# Reading a nanobody interface with an Rrf2 family regulator

The target, a bacterial Rrf2 family transcriptional regulator: MFSQTFEYALRAVVFLAERPNSRWTANQIAEAVQVPAGYLAKVMQILAKKEIVKSQRGLNGGFSLARNPDELTVYEVLTIVDPLPRIRQCPLNIESHKVNLCALHRKLDTSMEMVEQSLRDTKISELFAGEPIFPQA

The starting nanobody: EVQLVESGGGLVQAGGSLRLSCVASGIISGDSVMAWYRQPPGNERDWVATIYRDRTVYADSVKGRFTVSRDNAKNTLYLQMNSLEPEDTATYYCWDRGTNIWGQGTLVTVSS

The site on the target is mostly loop, spanning Glu18 to Trp24, Asn68 to Asp70 and Ser125 to Pro132, with Glu18, Ser125 and Glu126 in helices. Residues are numbered sequentially along each chain, not by an antibody scheme. All structures and binding changes here are computed predictions, not measurements. Each mutant is made from, and compared with, the best design so far, called the template. Substitutions are always in the nanobody.

## Ser32Ala

Ser32, in CDR1, only grazes the target's Pro20. Is the Ser32Ala mutant predicted to bind better or worse than the starting design?

Far better, and it becomes the template. Alanine grazes Pro20 just as serine does, while the nanobody's Arg55 gains packing on the target's Ala129. Losing a hydroxyl may suit the proline ring, but the contacts do little to explain so large a gain.

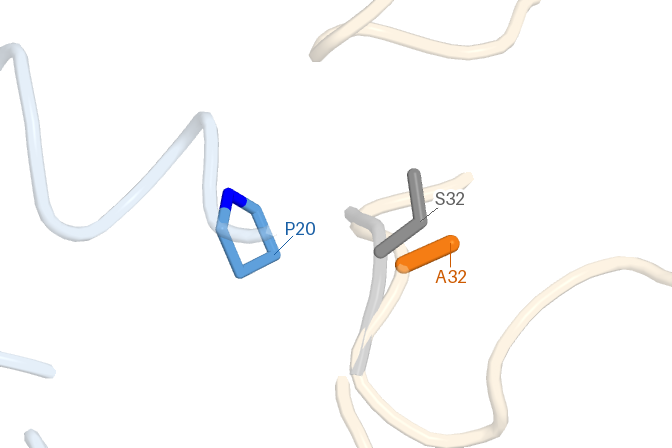
Ser32Ala beside the target's Pro20, with the old side chain gray, the new one orange and target residues blue. Throughout, dashed lines are the polar contacts of just the one model drawn; the discussion ignores those that don't recur across predictions.

## Tyr52Ile/Arg55Ser

In CDR2, Tyr52 packs on the target's Ser125 and Phe128. Arg55 forms a salt bridge with the target's Asp70, hydrogen-bonds to Ser125 and lies against Ala129. Does Tyr52Ile/Arg55Ser sacrifice predicted binding strength?

Yes, a great deal. Ile52 keeps the packing and adds Ala129, but Ser55 manages only a hydrogen bond to Asp70. The nanobody's Thr50 and Tyr37 also lose target contacts. Shorter side chains may span this site poorly, though neither substitution can be blamed alone.

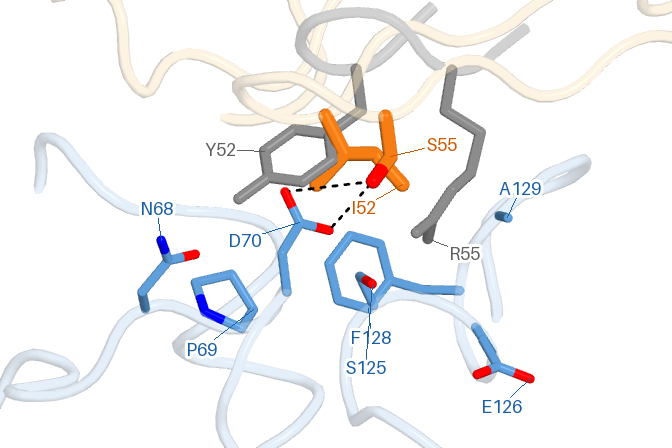
Tyr52Ile/Arg55Ser with target residues including Asp70, Ser125, Phe128 and Ala129.

## Arg53Leu

Arg53, in CDR2, hydrogen-bonds to the target's Asn68 and forms a salt bridge with Asp70. Is Arg53Leu favourable or unfavourable for modelled binding?

Strongly unfavourable, and the mutant cannot be placed reliably on the target. Leucine offers neither a charge nor a hydrogen-bonding side chain, so the likely cost is the lost pairing with Asp70.

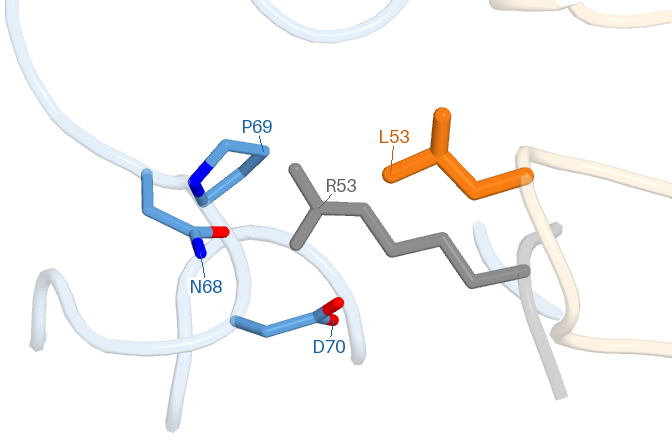
Arg53Leu near the target's Asn68, Pro69 and Asp70.

## Val57Ile

Val57, in CDR2, rests on the target's Ala129 and Gly130. Would Val57Ile be expected to bind better or worse than the template?

Far worse, with no dependable binding orientation. An extra methylene might crowd the target loop in this template, but there are no trustworthy contacts to confirm that.

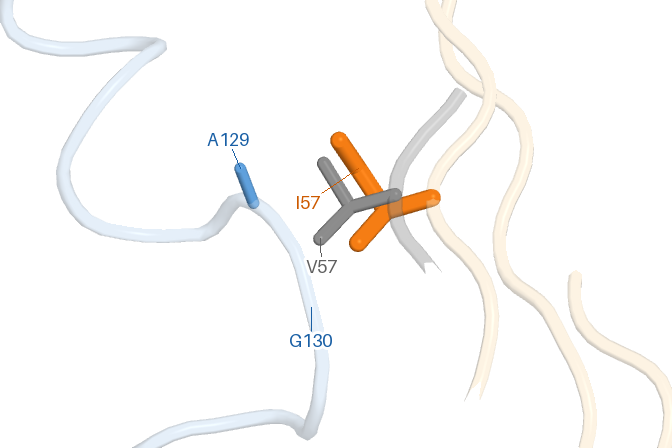
Val57Ile beside the target's Ala129 and Gly130.

## Arg97Phe

Arg97, in CDR3, forms a salt bridge with the target's Glu18, packs on Glu18 and Pro132, and hydrogen-bonds to the backbone of Phe128 and Gly130. Does Arg97Phe give up computed binding strength?

Yes, heavily, and the complex becomes uncertain. Phenylalanine has bulk but cannot pair with a carboxylate or donate side-chain hydrogen bonds, which is probably how arginine links these separate stretches of the target.

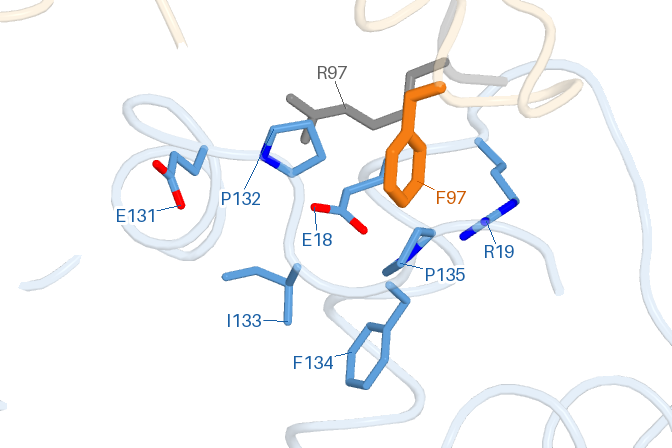
Arg97Phe among target residues including Glu18, Glu131 and Pro132.

## Ser29Tyr/Met34Leu

In CDR1, Ser29 now only brushes the target's Asn21, and Met34 has no lasting contact with the target. Does the prediction favour or disfavour Ser29Tyr/Met34Leu?

It favours the pair, which is carried forward. Neither new residue touches the target consistently, and packing is lost between the nanobody's Tyr37 and the target's Pro132, and between Arg55 and the target's Ala129. The contacts do not explain the gain, though a change in how CDR1 sits is possible.

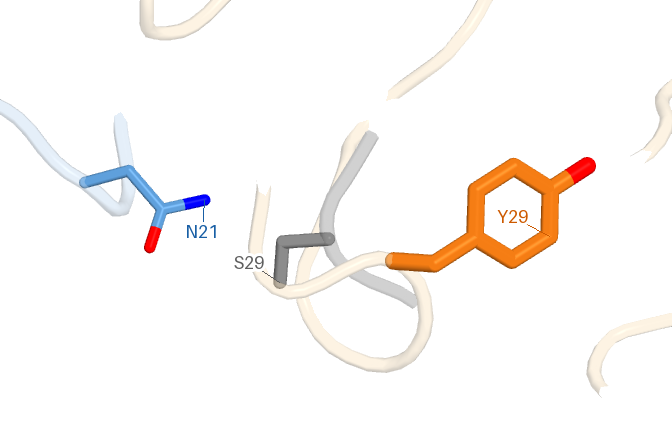
Ser29Tyr, from the Ser29Tyr/Met34Leu mutant, near the target's Asn21.

## Arg55Pro

In this template, Arg55 has a salt bridge to the target's Asp70 and a hydrogen bond to Ser125. Should Arg55Pro bind better or worse in the model?

Worse. Proline makes no stable contact with the target, although the nanobody's Tyr37 returns to the target's Pro132. The ring lacks arginine's reach and polar tip, and it may also constrain the CDR2 turn.

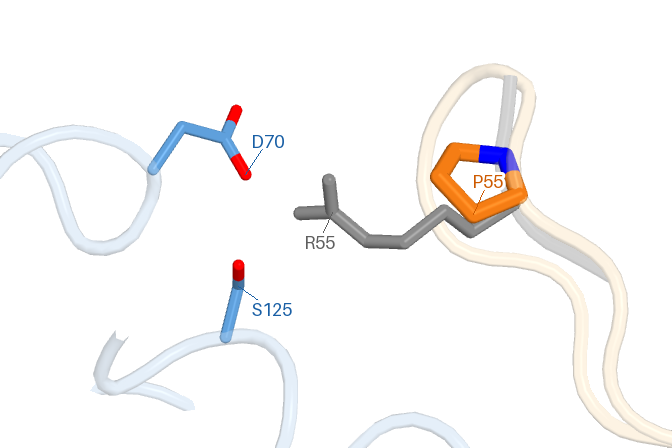
Arg55Pro with the target's Asp70 and Ser125.

## Tyr52Ile/Arg53Tyr

Tyr52 lies against the target's Ser125 and Phe128, while Arg53 pairs with Asp70. Does Tyr52Ile/Arg53Tyr cost predicted binding strength?

Yes, the loss is large. Ile52 retains only Phe128, and Tyr53 packs on the target's Asn68 and Pro69 with no salt bridge. Together with Arg53Leu, this suggests that packing cannot replace the positive charge, although Ile52 may share the blame.

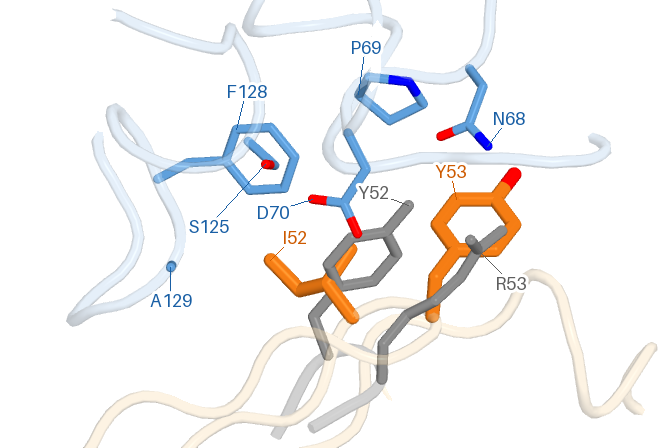
Tyr52Ile/Arg53Tyr with target residues including Asn68, Pro69, Asp70 and Phe128.

## Val57Ile with Tyr29 and Leu34 present

In the current template, Val57 packs only on the target's Gly130. Is Val57Ile favourable or unfavourable for computed binding here?

Favourable, and it joins the template. Ile57 covers the target's Ala129 as well as Gly130, so the longer side chain may restore packing that valine has lost in this background. The same substitution fares far worse before Ser29Tyr/Met34Leu, so its predicted effect depends on the surrounding design.

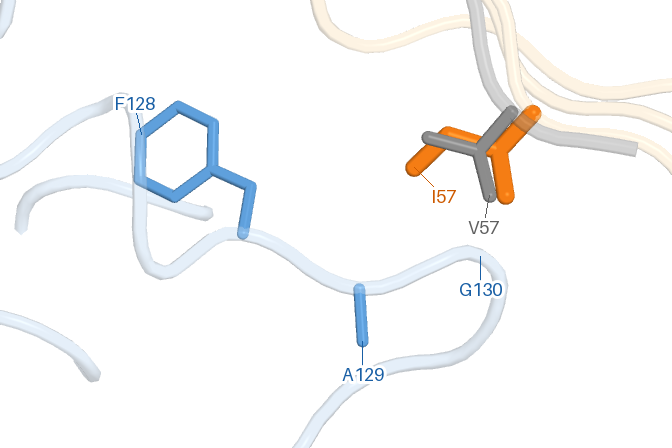
Val57Ile against the target's Phe128, Ala129 and Gly130.

## Arg97Phe/Gly98Ala

Arg97 now pairs with the target's Glu18, packs on Glu18, Glu131 and Pro132, and hydrogen-bonds to the backbone of Ala129 and Gly130. The backbone of Gly98, also in CDR3, hydrogen-bonds to the target's Ser22. Is Arg97Phe/Gly98Ala predicted to bind better or worse?

Far worse, without a credible placement on the target. Losing arginine's polar network could account for this by itself, so the mutant says little about Ala98.

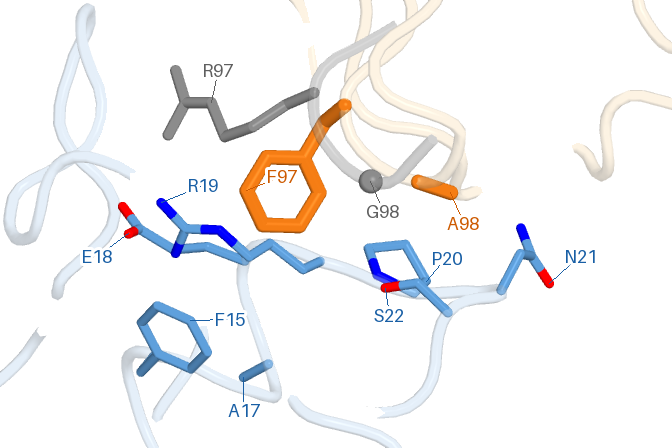
Arg97Phe/Gly98Ala laid onto the template's pose, near target residues including Glu18 and Ser22.

## Trp95Arg/Arg97Lys

Trp95, in CDR3, packs on the target's Pro132, and Arg97 links Glu18 to the target backbone at Ala129 and Gly130. Does Trp95Arg/Arg97Lys sacrifice modelled binding strength?

Yes, severely, and no reliable complex emerges. Lysine keeps the charge but lacks the flat guanidinium group that can serve several acceptors, while Arg95 removes an aromatic partner for the proline. Either change could be responsible.

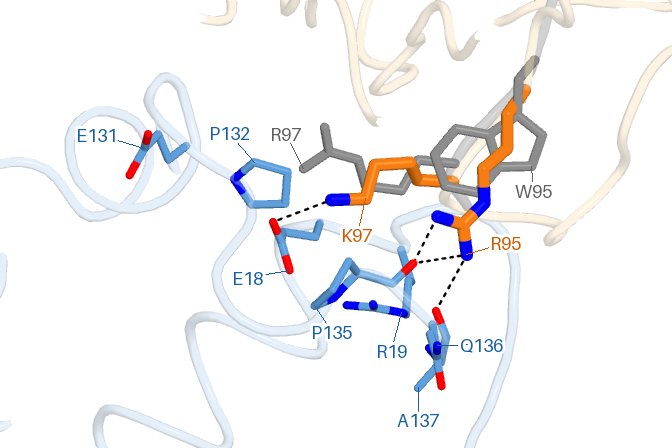
Trp95Arg/Arg97Lys among target residues including Glu18, Glu131 and Pro132.

## Asp31Asn/Arg53Lys

Asp31, in CDR1, packs on the target's Pro20, and Arg53 forms its salt bridge with Asp70. Is Asp31Asn/Arg53Lys expected to be favourable or unfavourable for binding?

Favourable, and both substitutions are kept. Asn31 stays on Pro20 and adds a hydrogen bond to the target's Asn21, while Lys53 preserves the salt bridge. The nanobody's Asn100 leaves the target's Gln136. The new hydrogen bond may help, but the pair's contributions cannot be separated.

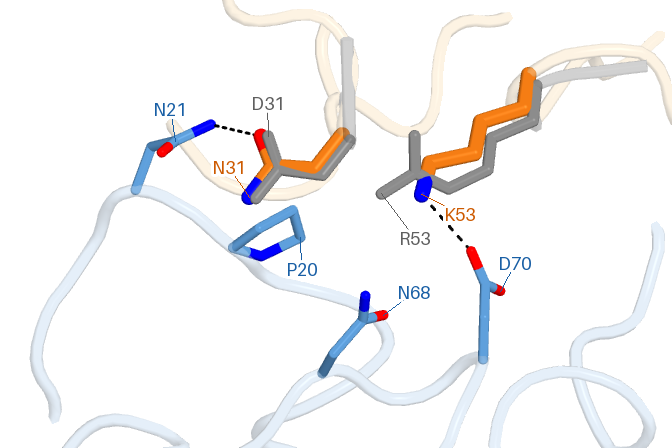
Asp31Asn/Arg53Lys with the target's Pro20, Asn21, Asn68 and Asp70.

## Arg55Lys

Arg55 now packs on the target's Ser125 and hydrogen-bonds to its backbone. Would Arg55Lys bind better or worse, as modelled?

Neither; it is about the same, and the template keeps arginine. Lysine also hydrogen-bonds to Ser125, which suggests that either long, basic side chain can serve here.

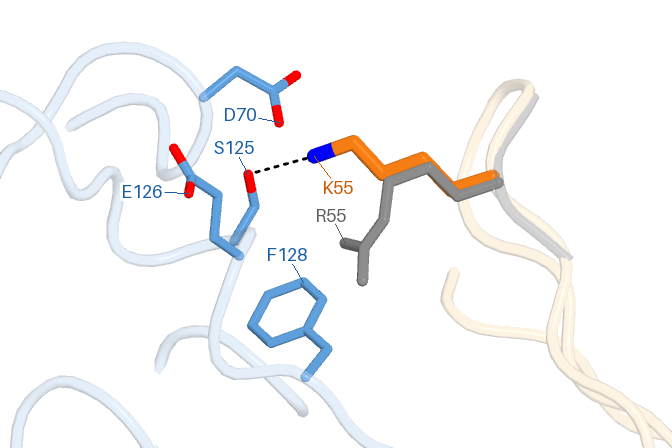
Arg55Lys near the target's Asp70, Ser125, Glu126 and Phe128.

## Tyr29Gln

In this template, Tyr29 rests against the target's Asn21. Does Tyr29Gln give up predicted binding strength?

No, strength is roughly preserved, and the template is unchanged. Glutamine also packs on Asn21, while the nanobody's Val33 trades the target's Phe128 for Pro20. An aromatic ring appears unnecessary at position 29.

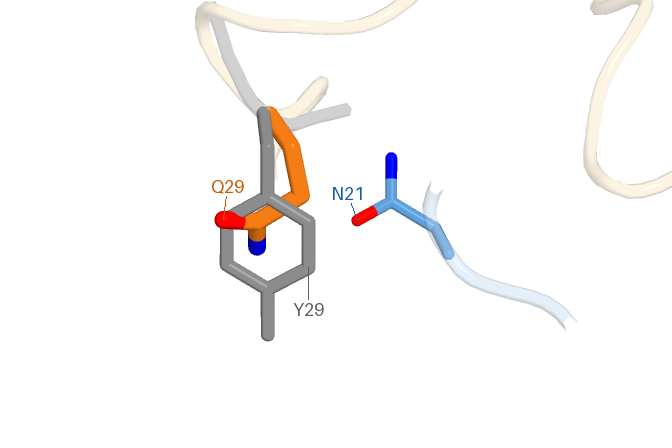
Tyr29Gln beside the target's Asn21.

## Ile57Val/Thr99Asn

Ile57 covers the target's Ala129 and Gly130, and Thr99, in CDR3, lightly touches Pro20 and Asn21. Is Ile57Val/Thr99Asn favourable or unfavourable for predicted binding?

Strongly unfavourable. Val57 retains both packing partners, but Asn99 has no persistent contact. Despite some new packing elsewhere, the nanobody's Tyr37, Trp47 and Arg97 lose hydrogen bonds to the target's Glu131, Gly130 and Ala129, respectively. A shifted fit along this loop may be the cause, and either substitution could contribute.

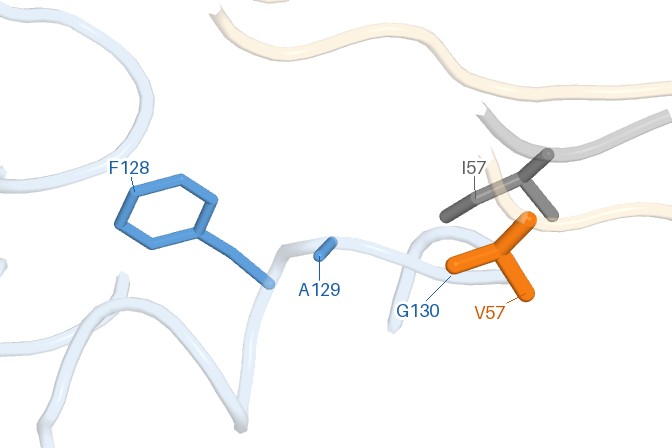
Ile57Val, from the Ile57Val/Thr99Asn mutant, with the target's Phe128, Ala129 and Gly130.

## Asn31Ile/Gly98Trp

Asn31 packs on the target's Pro20 and hydrogen-bonds to Asn21, while the Gly98 backbone bonds to the target's Ser22. Is Asn31Ile/Gly98Trp computed to bind better or worse than the template?

Far worse, and its position on the target is unresolved. Isoleucine cannot make the amide's hydrogen bond, and tryptophan may be too bulky where the backbone approaches so closely. Neither effect is isolated.

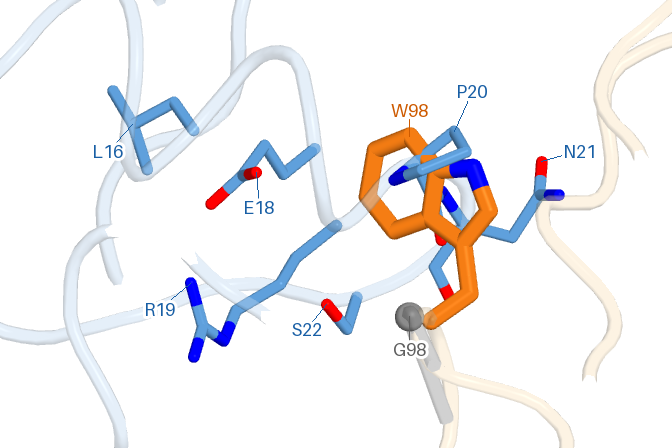
Gly98Trp, from the Asn31Ile/Gly98Trp mutant laid onto the template's pose, near target residues including Pro20, Asn21 and Ser22.

## The final design and what the target asks for

The best design carries Ser29Tyr/Asp31Asn/Ser32Ala/Met34Leu/Arg53Lys/Val57Ile. It is predicted to bind far better than the starting nanobody, with a confidently modelled interface.

Its sequence: EVQLVESGGGLVQAGGSLRLSCVASGIIYGNAVLAWYRQPPGNERDWVATIYKDRTIYADSVKGRFTVSRDNAKNTLYLQMNSLEPEDTATYYCWDRGTNIWGQGTLVTVSS

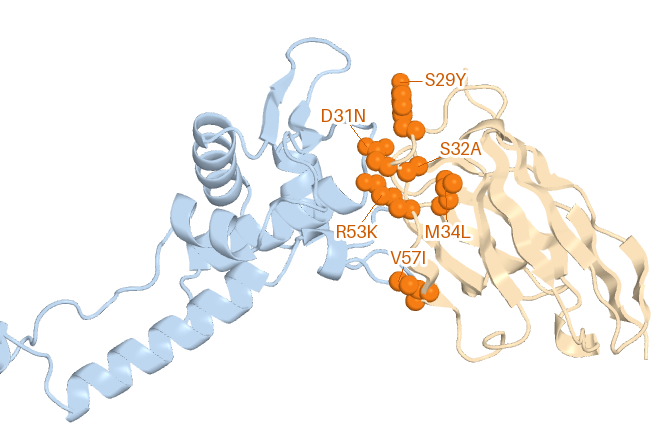
The final complex, with the target pale blue, the nanobody pale orange and side chains that differ from the start as orange spheres.

The predictions favour a binder that meets the target's acidic residues with positive charge: arginine at 97 for Glu18 and the nearby loop backbone, and lysine or arginine at 53 for Asp70. At 55, either long, basic side chain reaches the target's Ser125.

Along the target's Phe128 to Pro132 loop, the favoured design packs with Val33, Tyr52, Ile57 and Trp95, while framework Tyr37 and Trp47 and CDR2's Thr50 add hydrogen bonds. Isoleucine at 57 is favoured only once Tyr29 and Leu34 are present. Facing the target's Pro20 to Ser22, the predictions favour small Ala32, polar Asn31 and Gly98, with tyrosine or glutamine at 29.

They disfavour uncharged replacements at 53 and 97, and proline at 55. Ile52, Ser55, Arg95, Lys97, Ile31, Asn99 and side chains at 98 also call for caution, although these appear only in double mutants.